The target was an MPN domain-containing protein from Nitrospirota, possibly represented here by just one of its domains. The site considered was a surface of helices, loops and a short stretch of strand, and the binder was a helical minibinder of 82 residues.

Target sequence: MLSSETVAAISKHAQDEYPAECCGIVTGMGSTQRVHRCRNQQDELHAQDPETHPRTSREAYDIDRNEMERIFSDAAAANENVVAFYHSHIDCGAYFSEMDREVQTVFGEPEFPSALHVVVAVYAGKVAAIKGFLWNGKKEDFIDMQVE

Starting binder sequence: GYAEKAFEEALALVRKKGLSVEDFLRAVSESPKHHAIVEYFTEEIARTRSPREKRRLRKIMAIKLLKHMYILIFRLLAAQRQ

Predicted structure:
């Protein structure tokens, strides 16, 4: 579960990026948690190749794979695990969409089965809801999970 | 093509990180997710008549393969530190 400080940091990031989706990664060990605010590169991808990337940052997010590599390497060097991925939804609900599943899985299996996936709903620049989702191997699907 | 370039980028990272190319190739060959991506897109490309749409599908496949190969590399790095 995420600490109150982590939830506040994620919420601030989501509001700061509005009306773009924010995205990031939480790493930690035990009670220690670090929030890594990531750059959402979706607008750059859309501009470069709109046929392959038809959505903008208002509807989607994409974390640069080299930024992810640096975060994962830094966490490993600090004996930390990936605790959570987070992103925001703009002017819609905090649900785990089919697109969210596709980003986090390959054909129905998660890349990070132990990480919490946090969705922050931001309506008109204000956080309205935060929901967590965790992979359940028995159900072969993500289930709702407490964030805090 | 796009998939070949994705594979070359992943190999470059394997070498940069000092990982075994053999271990990486084994991880790829044993990955059900890697196989599933290739199988799905190979079938979709075969069903498609438009050269433009085939090219788009090949780009998407390469993007998904590259992301998955980065995950395999991160798992190998984590295993070395155990």
């Amino acid at each position: 579960m995420l600490s109150s400080e982590t939830v506040a940091a994620i919420s601030k990031h989501a509001q700061d990026e509005y009306p773009a989706e924010c995205c990031g990664i939480v790493t930690g060990m035990g009670s220690t948690q670090r929030v890594h605010r990531c750059r959402n590169q979706q607008d750059e991808l859309h501009a470069q190749d709109p046929e392959t990337h038809p959505r903008t940052s208002r509807e989607a997010y994409d974390i640069d794979r080299n930024e992810m590599e640096r975060i994962f390497s830094d966490a490993a060097a600090a004996n930390e695990n990936v605790v959570a991925f987070y992103h925001s939804h703009i002017d819609c609900g905090a649900y785990f969409s089919e697109m969210d599943r596709e980003v986090q899985t390959v054909f129905g299996e998660p890349e990070f089965p132990s990480a919490l996936h946090v969705v922050v709903a931001v309506y008109a620049g204000k956080v309205a809801a935060i929901k967590g989702f965790l992979w359940n191997g028995k159900k072969e699907d993500f289930i709702d999970m407490q964030v805090e | 093509g796009y998939a070949e370039k994705a594979f070359e980028e992943a190999l470059a990272l394997v070498r940069k990180k000092g990982l075994s190319v053999e271990d990486f190739l084994r991880a790829v060959s044993e990955s059900p997710k890697h196989h599933a991506i290739v199988e799905y897109f190979t079938e979709e490309i075969a069903r498609t008549r438009s050269p433009r749409e085939k090219r788009r599908l090949r780009k998407i496949m390469a993007i998904k393969l590259l992301k998955h190969m980065y995950i395999l590399i991160f798992r190998l790095l984590a295993a070395q530190r155990q």

All structures and effects were computed, by comparing predicted complexes, and none was measured. Every mutation was made in the binder, and each mutant was built from and compared with the best design so far, called the reference. The first reference was the starting design, which could not be placed reliably on the target.

K33M with R81I, compared with the reference, was predicted to reduce affinity. Both mutations replaced a positive side chain with a hydrophobic one, in the binder's third and fourth helices respectively. Neither design had a trustworthy position on the target, so no contact could explain the decline.

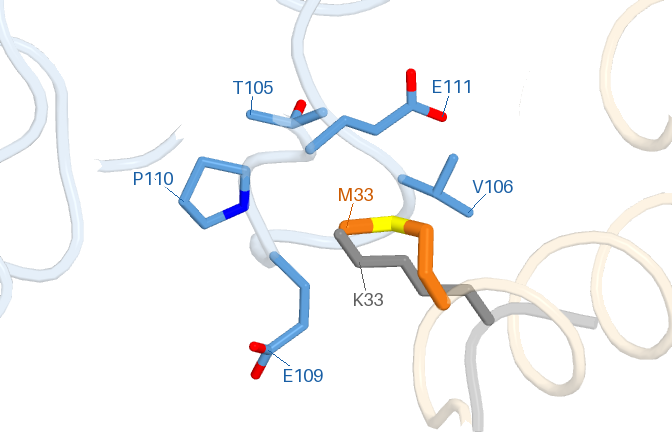
K33M near target Val106, Glu109 and Glu111, with the old side chain in gray, the new one in orange and target residues in blue. The close-ups each come from a single predicted structure, whose polar contacts are dashed; the text goes by what most predictions agree on, which may be fewer bonds.

The mutant carrying R52K, F74L and R75Q, modelled with the target, was seemingly a weaker binder. It shortened a basic side chain, removed an aromatic ring and neutralized a charge, all in the fourth helix. Its placement remained uncertain, and the loss could not be assigned to any one mutation.

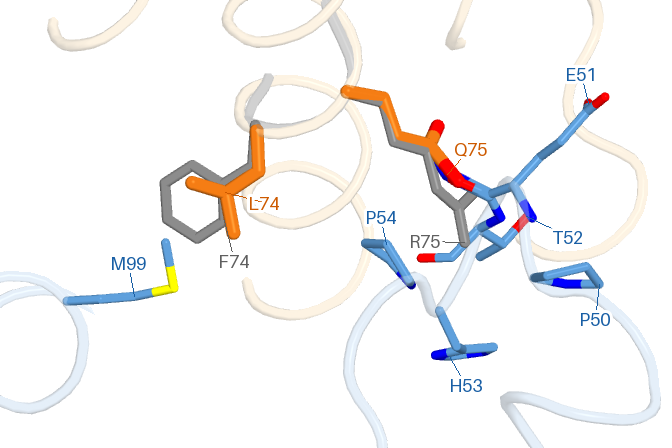
R75Q and F74L, with the old binder laid onto the new pose, near target Glu51, Thr52, His53 and Met99.

Upon R81Y, the complex was predicted to form less readily. An aromatic ring replaced the positive charge near the binder's C-terminus, but no dependable interface emerged. Both mutants that removed Arg81 had now fallen behind, for reasons the models left open.

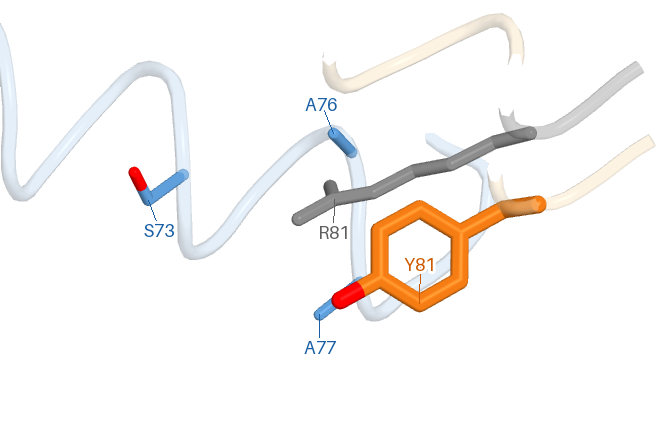
R81Y near target Ser73, Ala76 and Ala77.

K33L, K59R and R75K together were likely detrimental to binding, according to the prediction. The first removed a charge from the third helix, while the others exchanged lysine and arginine in the fourth. Again there were no reliable contacts to interpret.

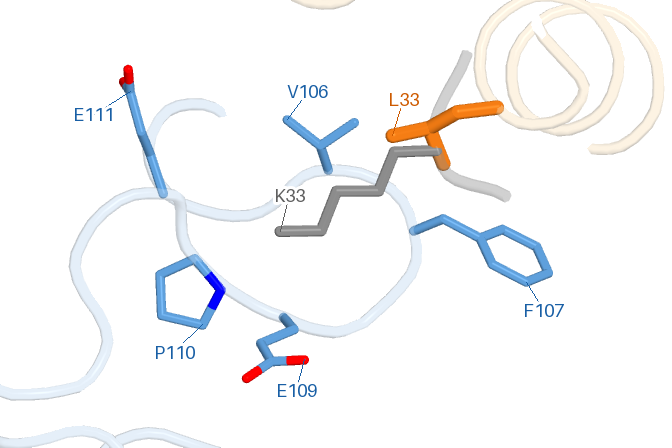
K33L near target Val106, Phe107, Glu109 and Glu111.

I37A, I60A and L66N lowered predicted binding. Each removed a large aliphatic side chain from the third or fourth helix. Such residues can support either a binder's own fold or its interface, and with the docking unresolved, these roles could not be separated.

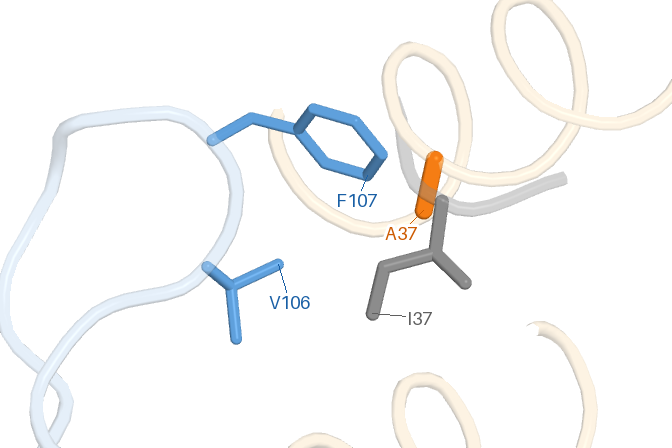
I37A near target Val106 and Phe107.

A36E, compared with the reference, was predicted to reduce affinity. It put a negative charge where the third helix had carried only a methyl group. The binder still had no settled position, so the cause was unclear.

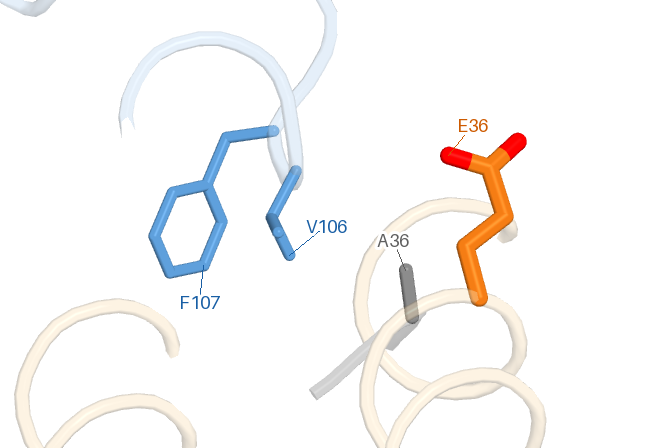
A36E near target Val106 and Phe107.

The mutant with K5E, S29E and I63K was seemingly no different as a binder in the model. It introduced acids into the first two helices and a base into the fourth without resolving the docking. The mutations might have been harmless or might have offset one another. The starting design remained the reference.

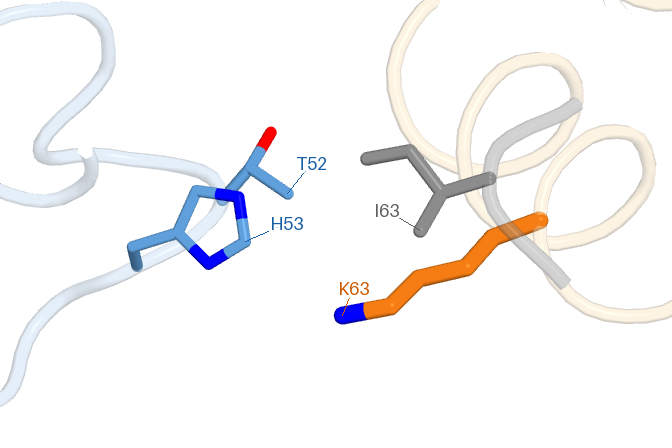
I63K near target Thr52 and His53.

Upon L77E, the complex was predicted to form far more readily, and the binder now docked in a well-defined way. Near the end of the fourth helix, the new Glu77 made a hydrogen bond to Ser73 in a target helix, which a leucine side chain cannot do. That bond may have helped to fix the binder's position. However, Glu77 also lay near the like charge of target Glu69, so the local contacts only partly explained so large a gain. This mutant became the reference.

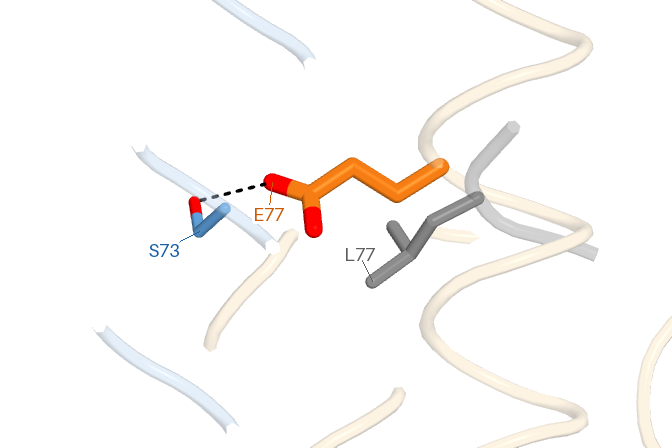
L77E beside target Ser73.

R58E, I63R and A78K, all in the fourth helix, were together predicted to be beneficial for binding. Binder Ile63 had only grazed target Thr52 and His53. The longer Arg63 lay against target Leu45 and His53 and formed a salt bridge with target Asp62, although it also approached the positive target Arg65. Arginine plausibly suited this spot because it offers both a long surface for packing and a charged tip.

Binder Ala78 had made no lasting contact, whereas Lys78 donated hydrogen bonds to target Asn81 and the backbone of target Glu80. Position 58 stayed off the interface, and binder Ile71 lost its contact with target Phe72. The new polar contacts probably outweighed that loss, though no single mutation could be credited. All three were carried forward.

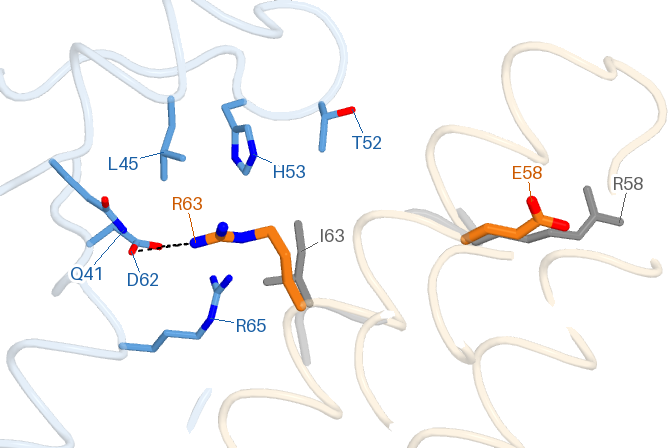
I63R and R58E, with target residues including Leu45, His53, Asp62 and Arg65.

A36K with L66A raised predicted binding. In the third helix, Lys36 kept the contact that alanine had made with target Phe107 and added a salt bridge to target Glu109. A preference for positive charge beside this acidic loop would also fit the earlier decline with A36E, although that mutant's placement had been uncertain.

In the fourth helix, Ala66 still touched target Arg65, as leucine had. Binder Lys33 also rearranged, trading its packing against target Phe107 and Glu111 for Val106 and Glu109, and moving its backbone hydrogen bond from target Glu109 to Pro110. The new salt bridge was a plausible source of the gain, but the two mutations were not tested separately. Both entered the reference.

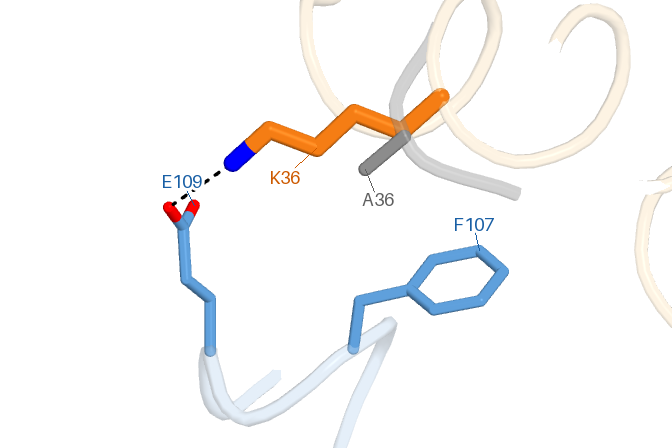
A36K beside target Phe107 and Glu109.

E9N with F74R, compared with the new reference, was predicted to reduce affinity greatly. Binder Glu9, in the first helix, had formed a salt bridge with target Arg65, and asparagine made no lasting contact. Binder Phe74 had rested on a hydrophobic patch of target Phe72, Val82 and Phe112. Arg74 still touched both rings and paired with target Glu69 and Glu111, but it left Val82 and came near the positive Arg65.

The whole binder shifted, rearranging the contacts of its Lys33 and giving its Lys67 a hydrogen bond to the backbone of target Glu102. New salt bridges apparently could not make up for the lost Glu9 pairing and the disturbed hydrophobic patch. The reference was retained.

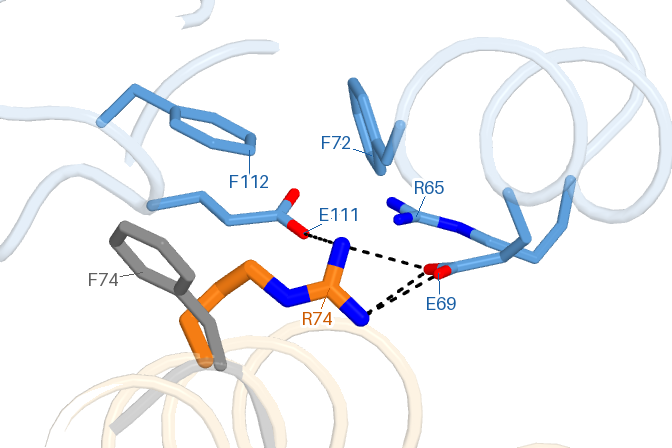
F74R, with the old binder laid onto the new pose, near target Arg65, Glu69, Phe72, Glu111 and Phe112.

The K5E mutant, modelled in the complex, was seemingly no different as a binder. Neither lysine nor glutamate at this first-helix position kept in contact with the target, which probably explained why reversing the charge mattered so little. It was not carried forward.

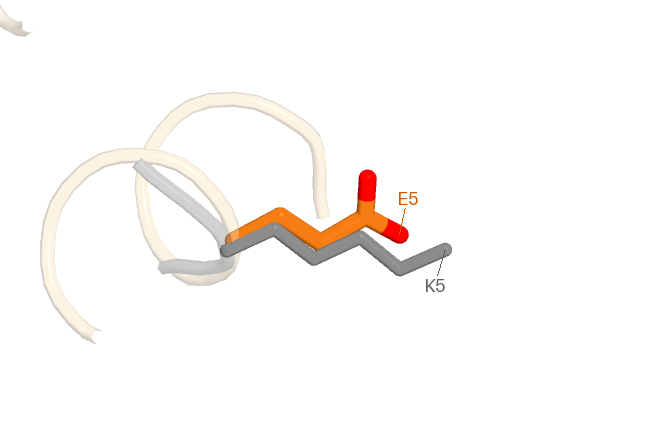
K5E, with no target residue close enough to be drawn.

Upon K36A and R63M, the complex was predicted to form far less readily. Binder Ala36 still touched target Phe107 but could not pair with Glu109. Binder Met63 kept the contact with target His53 while losing Leu45 and the salt bridge to Asp62. Elsewhere, binder Lys67 lost its hydrogen bond to the backbone of target Val103, among other adjustments. Some packing survived at both mutated positions, suggesting that the missing charges mattered, though their shares were unknown. The mutant was set aside.

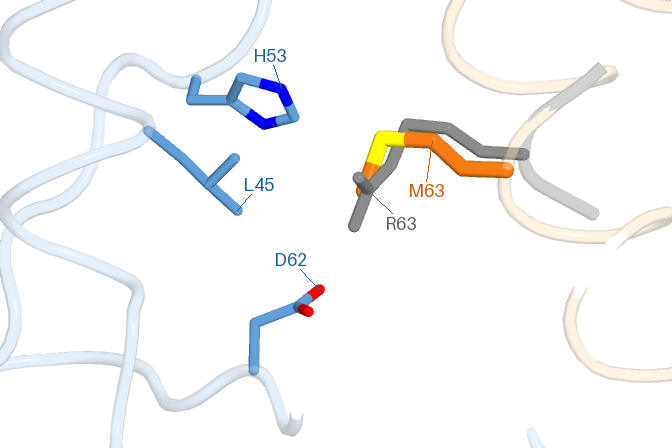
R63M near target Leu45, His53 and Asp62.

Y40F with R63K was predicted to be strongly detrimental to binding. Binder Tyr40, in the third helix, had lain against target Phe107, and Arg63 had engaged target Leu45, His53 and Asp62. Both mutations looked conservative, yet the mutant could no longer be docked reliably. The tyrosine hydroxyl, arginine's longer reach and broader tip, or both may have been needed, and the reference kept them.

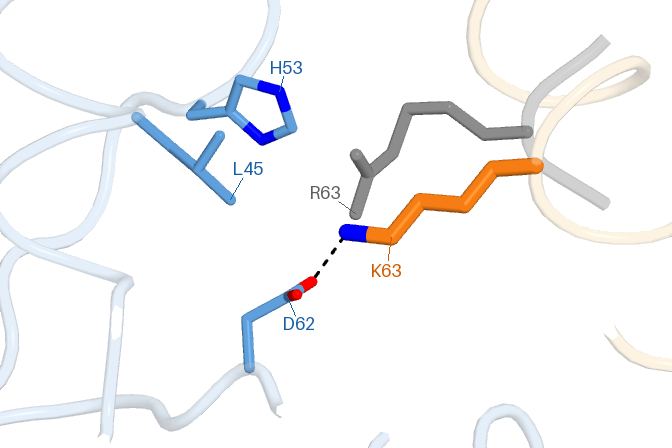
R63K near target Leu45, His53 and Asp62.

R52K, E53D and K78R sharply lowered predicted binding. At the start of the fourth helix, binder Arg52 had paired with target Glu51, with binder Glu53 close to the same acid. At the other end, Lys78 had touched target Ala76 and made hydrogen bonds to Glu80 and Asn81. Every charge was preserved, but the defined binding position was lost. Side-chain length and shape may therefore have mattered, though no new contacts could confirm this. The reference stood.

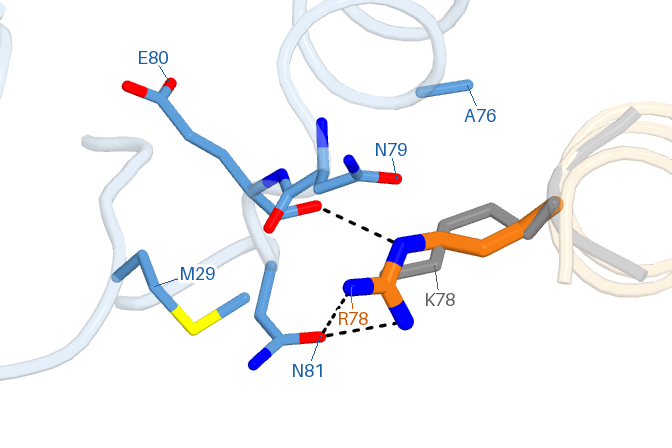
K78R near target Ala76, Glu80 and Asn81.

K33A, F41Y and A66L, compared with the reference, were predicted to reduce affinity markedly. Binder Lys33 had lain along target Val106 and Glu109, bonded to the backbone of Pro110 and formed a salt bridge with Glu111. Alanine kept only the Val106 contact. Binder position 41 stayed off the interface, Leu66 touched target Arg65 as alanine had, and binder Lys67 lost contact with target Met68. Removing the hold of Lys33 on the loop was the most obvious explanation, but it was not isolated. None of these mutations was kept.

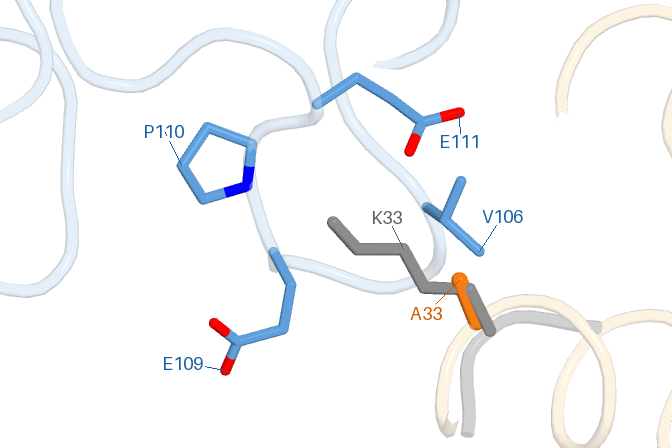
K33A near target Val106, Glu109, Pro110 and Glu111.

The mutant with R56Y and A66F, modelled with the target, was seemingly a much weaker binder. In the fourth helix, Arg56 had rested against target Glu51 and Thr52, and Ala66 against target Arg65. With aromatic rings at both positions, the binder's placement became uncertain. The rings may have been hard to accommodate, or a positive charge may have been missed beside Glu51. The reference was unchanged.

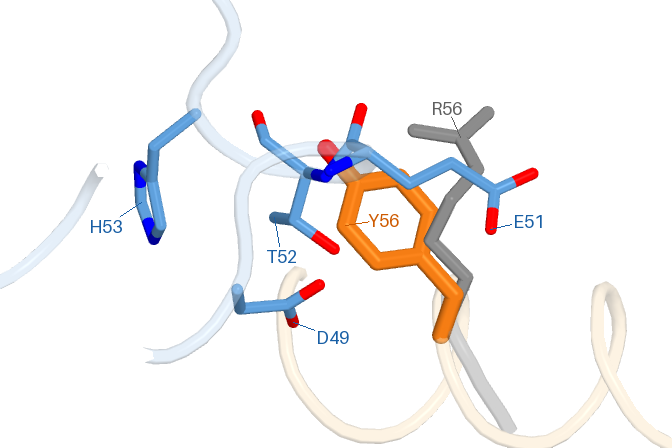
R56Y, with the mutant laid onto the earlier design's pose, near target Asp49, Glu51, Thr52 and His53.

The best design overall carried A36K, R58E, I63R, L66A, L77E and A78K. It had a confidently modelled interface and was predicted to bind far better than the starting design.

Final binder sequence: GYAEKAFEEALALVRKKGLSVEDFLRAVSESPKHHKIVEYFTEEIARTRSPREKRRLEKIMARKLAKHMYILIFRLEKAQRQ

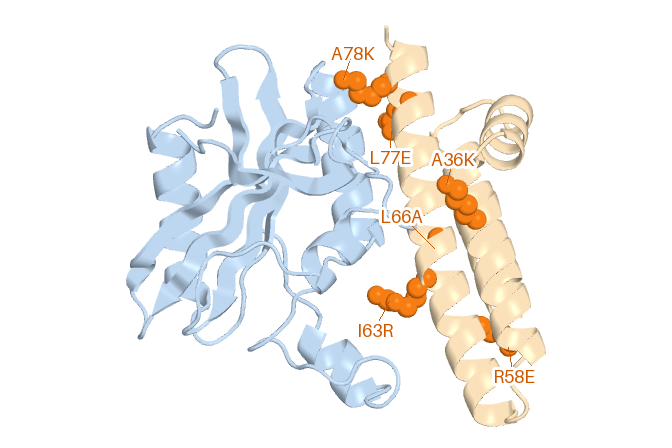
The whole final complex, with the target in pale blue, the binder in pale orange and the side chains that differ from the start as orange spheres.

The predictions favored a binder whose long fourth helix combined hydrophobic packing with well-placed polar side chains. Its Phe74 covered target Phe72, Val82 and Phe112, with binder Ile71 alongside. Glutamate at 77 bonded to target Ser73 and was the only gain traced to a single mutation. Lysine at 78 reached target Glu80 and Asn81, arginine at 63 spanned target Leu45, His53 and Asp62, and a small alanine at 66 sufficed beside target Arg65.

The target's acidic loops were best matched by long, basic side chains: binder Lys33 and Arg75 for Glu111, Lys36 for Glu109, Arg52 for Glu51 and Lys59 for Asp49. Binder Ile37 and Tyr40 supplied hydrophobic cover for target Phe107, while Glu9 and Lys17 in the first helix paired with target Arg65 and Glu69.

The predictions disfavored removing the charges at binder positions 9, 33, 36 and 63, placing a charge at 74, adding aromatic bulk at 56 and 66, and assuming that lysine and arginine were interchangeable. These warnings came from combined mutations, so each was less certain for any one position.